The target was a nuclear transport factor 2 family protein from Paenibacillus.

Target sequence: MLTSLANPIQKFIEATNDHNMKALLSVFNDSSVVSDHGRDFSGLKEIKEWADTYYIGMNVTLEIKEATGTGDNYFVSTVVTGDFEGGPFPFDFHFSVNNDVIACLEIIG

Starting nanobody, numbered sequentially like the target: QVQLQESGGGLVQAGGSLRLSCAASGNTSSIDSMGWYRQAPGKEREFVAAIAKPGSTDYADSVKGRFTISRDNAKNTVYLQMNSLKPEDTAVYYCASYFKPYWGQGTQVTVSS

Here is the predicted structure of the unmutated complex.
Amino acid sequence: MLTSLANPIQKFIEATNDHNMKALLSVFNDSSVVSDHGRDFSGLKEIKEWADTYYIGMNVTLEIKEATGTGDNYFVSTVVTGDFEGGPFPFDFHFSVNNDVIACLEIIG
Amino acid sequence: QVQLQESGGGLVQAGGSLRLSCAASGNTSSIDSMGWYRQAPGKEREFVAAIAKPGSTDYADSVKGRFTISRDNAKNTVYLQMNSLKPEDTAVYYCASYFKPYWGQGTQVTVSS
Repeated sequence: MLTSLANPIQKFIEATNDHNMKALLSVFNDSSVVSDHGRDFSGLKEIKEWADTYYIGMNVTLEIKEATGTGDNYFVSTVVTGDFEGGPFPFDFHFSVNNDVIACLEIIG
Repeated sequence: QVQLQESGGGLVQAGGSLRLSCAASGNTSSIDSMGWYRQAPGKEREFVAAIAKPGSTDYADSVKGRFTISRDNAKNTVYLQMNSLKPEDTAVYYCASYFKPYWGQGTQVTVSS
């Protein structure tokens, strides 16, 4: 299931579960956008702030339930745990990739 | 179940200050990734500020530099220090967890000119 995903998505998931901020940021660039809970975080600085506050900083851990997609667009259904009240929670990750970089990530819970 | 209770609102003159409190109760050991939101009459609820762990904070552009979010883990309480208040800060303020927010009654902040 993980090996069926584009390379930057595999790295994103591995970095998430290793809680590795440097590895996480390596799959984005200054044109990348992360959308989470109706807010957009554009570029590496804002994505790092998002990850520090809501993602890596909360020790988010993903369990992949289903992954679909081809080419540039992937949909990954997950169960998320971390340092927050409640859970595990289902979240869906929509990835757009471009040249080995995640161009857009939308997280829907 | 975690219950969240906002307090500290009131009427204040423009330029003044208020400190809001969000107390968590129930069987919680932490208040990780808590936030403040606000809703003015006739507008959508909007993000104000969030804190996850010491040093990990996020602010809406409209309040940056004027509002400070902090927390006291021993008291399971998150605070919003609001300085240099403006009439446009008038709203009901809510606290909620970032991941699965539940909205309570909130606390009214009214800033008079």

All structures and binding outcomes here were computed by a predictive model, not measured.

Step 1 made Ala52Leu + Ser56Gly + Tyr98Arg in the starting nanobody, the initial reference. In CDR2, Ala52 lay against target Thr53 and Ser56 grazed Asp52 and Thr53. In CDR3, Tyr98 hydrogen-bonded to target Asp36 and His37 and rested against His37 and Tyr54. Predicted affinity decreased, and no reliable binding mode emerged. Losing the well-connected tyrosine ring was one plausible cause.

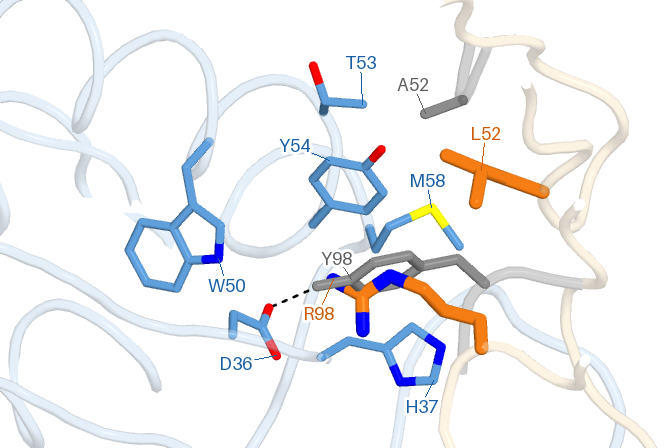
Tyr98Arg and Ala52Leu near target Asp36, His37, Thr53 and Tyr54, with old side chains gray, new ones orange and target residues blue. Throughout, dashed lines are the polar contacts of just the one model drawn; the text counts only contacts that most of the models share.

Step 2 tried Asp58Tyr + Tyr98Asn + Lys100Ile. Asp58 in CDR2 formed a salt bridge with target Arg39 and a hydrogen bond to Tyr54, Tyr98 held Asp36 and His37, and Lys100 in CDR3 leaned on Phe89. The variant scored below the reference and could not be placed with confidence, perhaps because two polar anchors went at once.

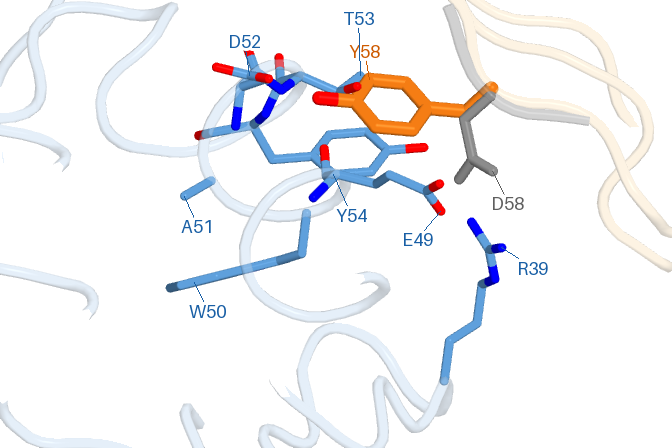
Asp58Tyr overlaid on the reference pose, near target Arg39 and Tyr54.

Step 3 was Thr28Trp + Ala52Arg. Thr28 in CDR1 had no lasting target contact, while Ala52 met Thr53 on a target helix. The modelled interaction got weaker and its geometry became uncertain. Arginine may have been too large for the space beside the helix.

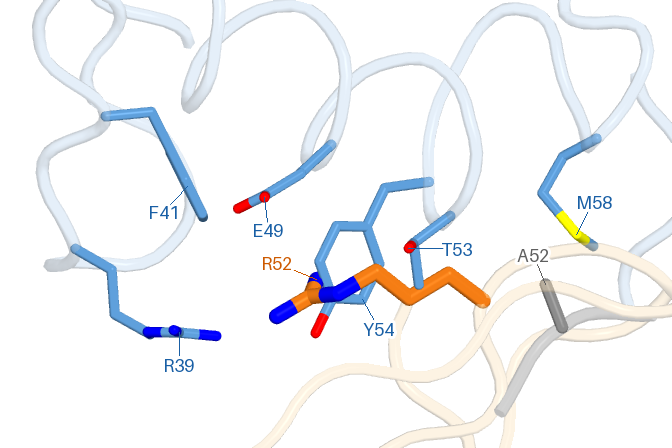
Ala52Arg overlaid on the reference pose, near target Thr53 and Tyr54.

Step 4 tested Asp32Arg, at a CDR1 residue that brushed target Met58 and Asp83. Predicted affinity fell, leaving no dependable pose. Those faint contacts did not explain the loss, though a long, positive side chain apparently fitted poorly here.

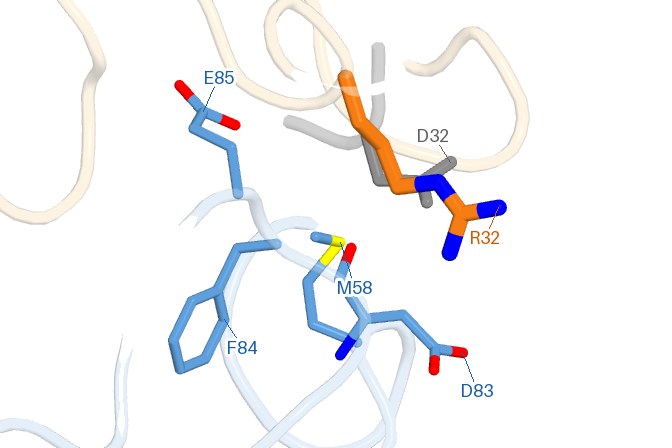
Asp32Arg near target Met58, Asp83, Phe84 and Glu85.

Step 5 combined Pro54Arg + Phe99Arg. Pro54 in CDR2 made no persistent contact, whereas Phe99 in CDR3 nestled among target Met58, Val60, Phe84 and Phe91, its backbone hydrogen-bonding to His37. This pair scored below the reference, with no well-defined complex. Burying a charge in that hydrophobic pocket would probably have been costly.

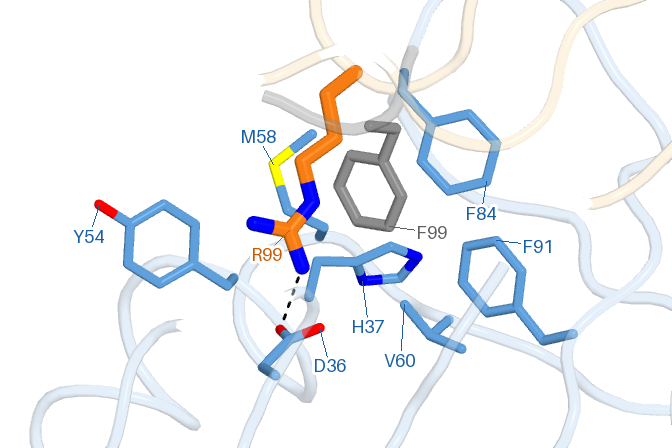
Phe99Arg among target Met58, Val60, Phe84 and Phe91.

Step 6 introduced Ala50Met + Phe99Ile. Ala50 in CDR2 touched target Tyr54, and Phe99 filled the hydrophobic pocket. The modelled interaction weakened and the placement was unreliable. Isoleucine, though nonpolar, may have lacked the ring's reach and flat face, but the methionine could also have contributed.

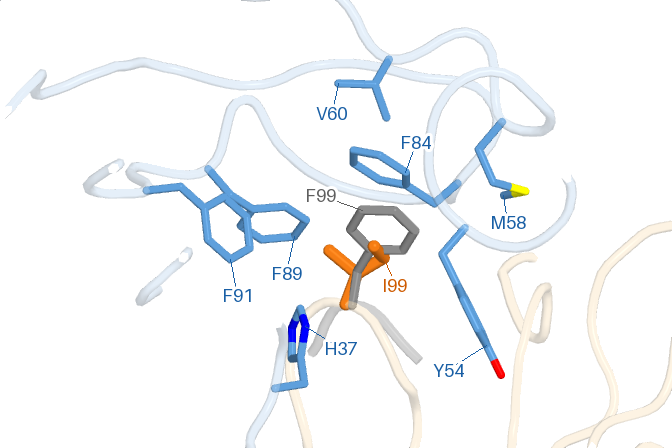
Phe99Ile among target Met58, Val60, Phe84 and Phe91.

Step 7 made Asp32Val + Ala50Trp + Ser56Arg. Asp32 skimmed target Met58 and Asp83, Ala50 sat against Tyr54, and Ser56 just reached Asp52 and Thr53. Predicted affinity decreased, and no convincing pose was found. Two bulky residues may have crowded the target helix.

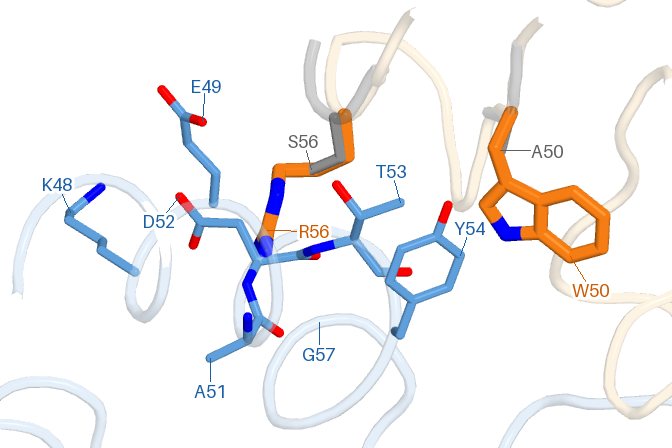
Ser56Arg and Ala50Trp overlaid on the reference pose, near target Asp52, Thr53 and Tyr54.

Step 8 changed CDR1 with Ser29Phe + Ser30Thr + Ser33Ile. Of these serines, only Ser33 had a stable partner, target Met58. Predicted affinity increased, and the variant became the reference. Ile33 contacted both Tyr54 and Met58, while Phe29 and Thr30 stayed clear of the target. Binder Asp32 gained a hydrogen bond to the Glu85 backbone, and Ala52 lost its hold on Thr53. Extra nonpolar packing by Ile33 was a likely, though not isolated, cause.

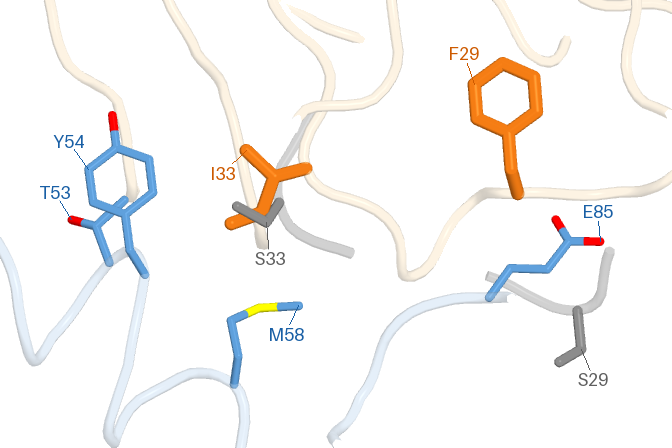
Ser33Ile and Ser29Phe with target Tyr54, Met58 and Glu85.

Step 9 tested Thr28Val, where the threonine now grazed target Glu85. The variant scored about level with the reference and was not kept. The similarly shaped valine made the same marginal contact, suggesting that the hydroxyl added little.

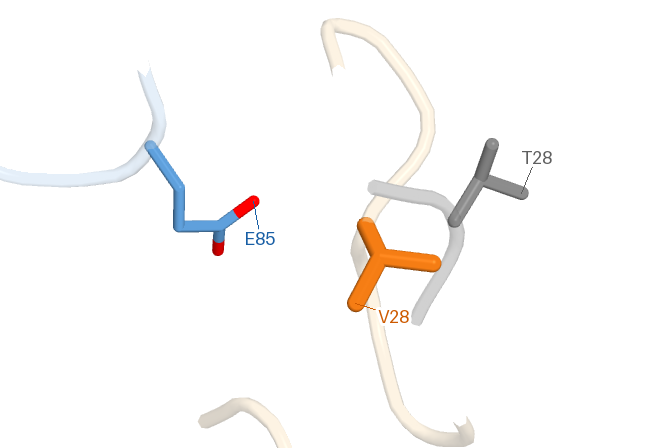
Thr28Val beside target Glu85.

Step 10 was Ala50Gly + Tyr98Ile. Ala50 lightly touched target Tyr54, while Tyr98 hydrogen-bonded to His37 and lay against His37 and Tyr54. The modelled interaction got much weaker, with no trustworthy pose. Isoleucine offered neither ring nor hydroxyl, probably a greater loss than alanine's methyl group.

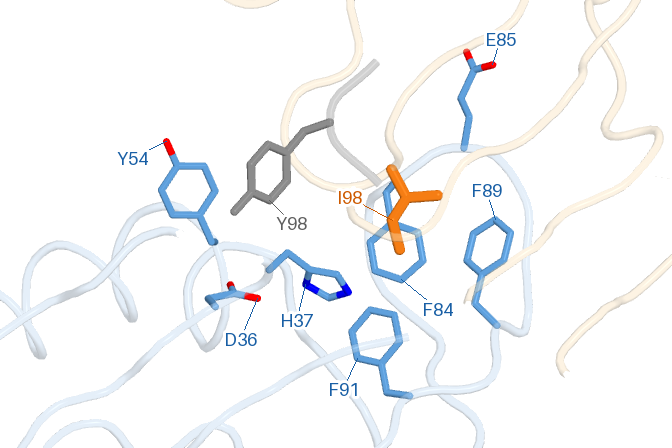
Tyr98Ile near target Asp36, His37 and Tyr54.

Step 11 tried Ile31Lys, at a CDR1 residue resting on target Phe84. It scored above the reference and replaced it. Lys31 only brushed target Met58 and Asp83, so contacts did not explain the gain, although a positive charge may have suited a loop carrying Asp83 and Glu85.

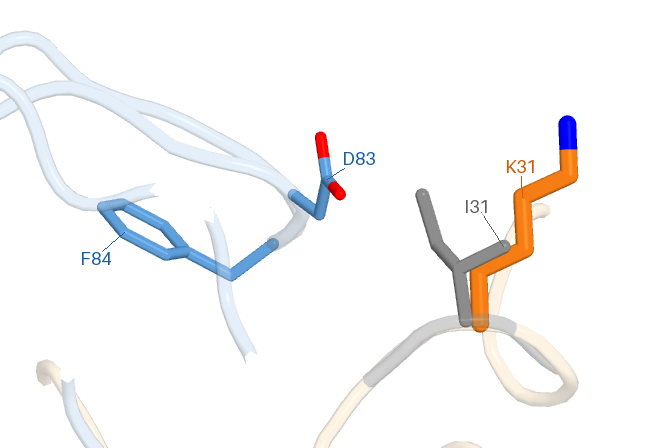
Ile31Lys beside target Asp83 and Phe84.

Step 12 paired Thr28Val + Lys100Ala. By now Thr28 touched and hydrogen-bonded to target Glu85, and Lys100 still leaned on Phe89. Predicted affinity increased greatly, and both mutations were carried forward. Val28 hardly reached Glu85, and Ala100 kept the Phe89 contact. Binder Lys31 gained packing against Phe84 and a salt bridge to Glu85, and Pro101 met Phe89. Since Thr28Val had been neutral in an earlier background, trimming Lys100 plausibly let the loops settle closer, though the valine may also have freed Glu85 for Lys31.

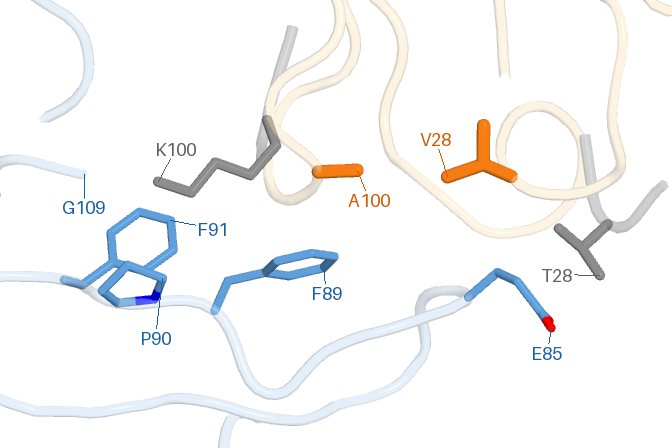
Lys100Ala and Thr28Val with target Glu85, Phe89 and Phe91.

Step 13 made Ala50Tyr + Ala100Met, at alanines that grazed target Tyr54 and contacted Phe89, respectively. The variant scored below the reference. Tyr50 reached Arg39 and Tyr54, and Met100 reached Glu85 and Phe89, but binder Lys31 lost its packing against Phe84. The added bulk may have displaced a more useful contact.

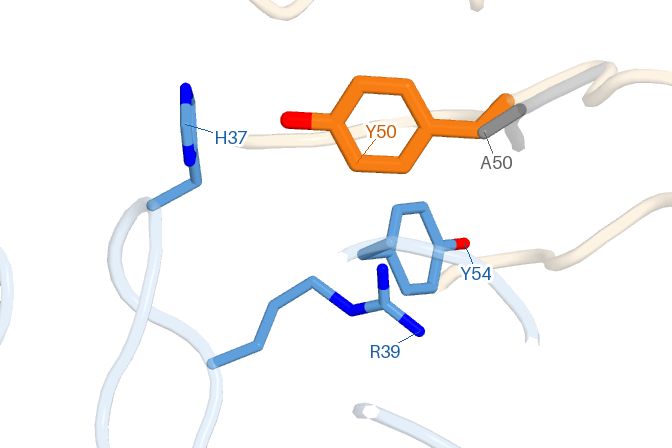
Ala50Tyr near target His37, Arg39 and Tyr54.

Step 14 was Asp58Glu + Phe99Tyr. Asp58 engaged target Arg39 and Tyr54, and Phe99 sat among Met58, Val60, Phe84 and Phe91. The modelled interaction got weaker. Glu58 preserved the aspartate's contacts, while Tyr99 kept the pocket, reached Val80 and hydrogen-bonded to the Tyr54 backbone. The contacts thus gave no clear reason; burying a hydroxyl or accommodating a longer acid may have carried a cost.

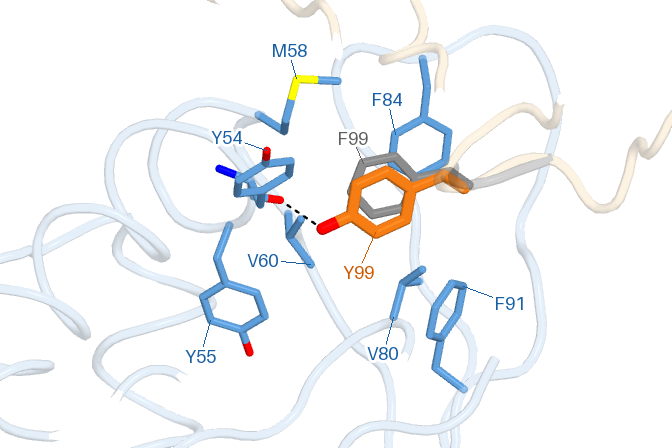
Phe99Tyr among target Tyr54, Met58, Val60, Val80, Phe84 and Phe91.

Step 15 combined Lys31Leu + Phe99Tyr + Ala100Asp. Lys31 lay along target Phe84 and Glu85 and formed a salt bridge with the latter, Phe99 occupied the pocket, and Ala100 met Phe89. Predicted affinity dropped sharply, and the pose became uncertain. Tyr99 had docked in step 14, so suspicion fell more on the lost salt bridge and the acid placed against Phe89.

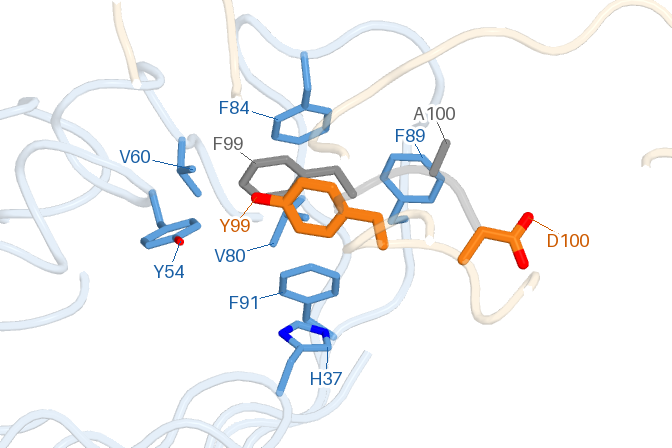
Phe99Tyr and Ala100Asp near target Val60, Phe84, Phe89 and Phe91.

Step 16 tried Val28Gln + Ser56Ala + Asp58Glu. Val28 and Ser56 only skimmed target Glu85 and Thr53, respectively, while Asp58 held Arg39 and Tyr54. This variant scored far below the reference and had no reliable placement. Glu58 had kept its partners in step 14 and the other sites were peripheral, so the size of the loss went unexplained.

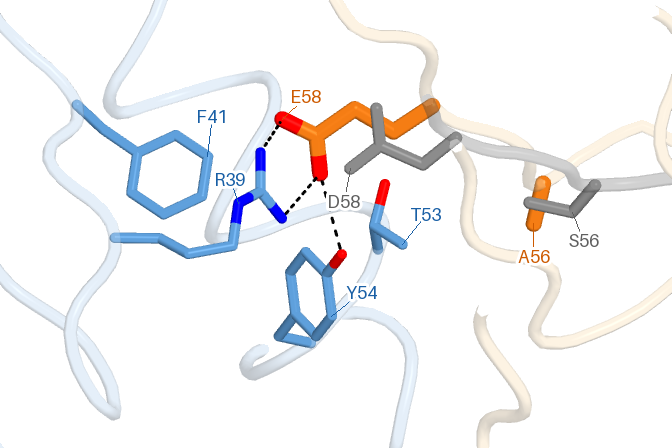
Asp58Glu and Ser56Ala near target Arg39, Thr53 and Tyr54.

Step 17 introduced Asp32Glu + Pro101Gly. Asp32 rested against target Phe84, and Pro101 in CDR3 against Phe89. The modelled interaction got stronger, making this the reference. Glu32 kept Phe84, while Gly101 had no lasting contact. Binder Thr30, Lys31 and Glu32 all gained backbone hydrogen bonds with target Glu85, and Thr30 added a further hydrogen bond to it, although the Lys31 salt bridge disappeared. Either mutation may have helped CDR1 align with this loop.

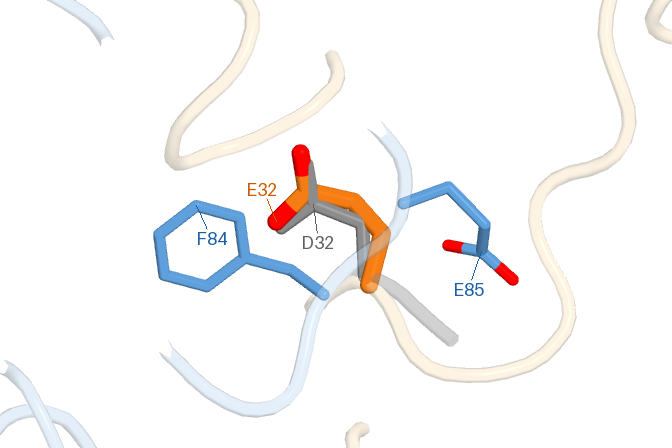
Asp32Glu beside target Phe84 and Glu85.

Step 18 made Tyr98Thr + Ala100Tyr. Tyr98 hydrogen-bonded to target Asp36 and His37 and lay against His37 and Tyr54, while Ala100 touched Phe89. Predicted affinity decreased steeply, with no credible pose. Threonine was probably too short to replace the tyrosine, and a ring at position 100 may have added crowding.

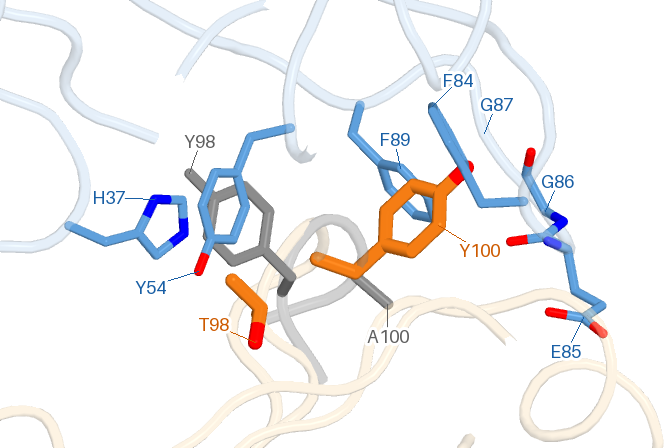
Ala100Tyr and Tyr98Thr overlaid on the reference pose, near target His37, Tyr54 and Phe89.

The best design was that of step 17, carrying Thr28Val + Ser29Phe + Ser30Thr + Ile31Lys + Asp32Glu + Ser33Ile + Lys100Ala + Pro101Gly. It scored far above the start, with a confidently predicted interface.

Final sequence: QVQLQESGGGLVQAGGSLRLSCAASGNVFTKEIMGWYRQAPGKEREFVAAIAKPGSTDYADSVKGRFTISRDNAKNTVYLQMNSLKPEDTAVYYCASYFAGYWGQGTQVTVSS

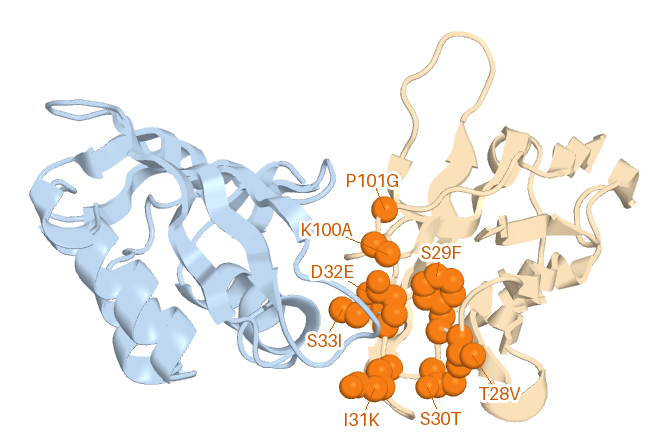
The final complex, with the target pale blue, the binder pale orange and side chains differing from the start as orange spheres.

The predictions favored an aromatic CDR3 core: Tyr98 bonding to target Asp36 and His37, and Phe99 in the hydrophobic pocket of Met58, Val60, Phe84, Phe89 and Phe91. They also favored a short acid at binder position 58, facing target Arg39 and Tyr54, with framework Phe47 against Arg39. Every variant that altered position 58, 98 or 99 scored lower, though each carried other mutations too.

Around that core, the predictions favored nonpolar Ile33 against target Tyr54 and Met58, and Thr30, Lys31 and Glu32 hydrogen-bonding along the Asp83 to Glu85 loop. Alanine was preferred at binder positions 50 and 100, facing target Tyr54 and Phe89. They argued against arginine at position 32 and, less directly, against charge in the pocket or added bulk at positions 50, 52 and 100, since extra contacts did not always raise predicted affinity.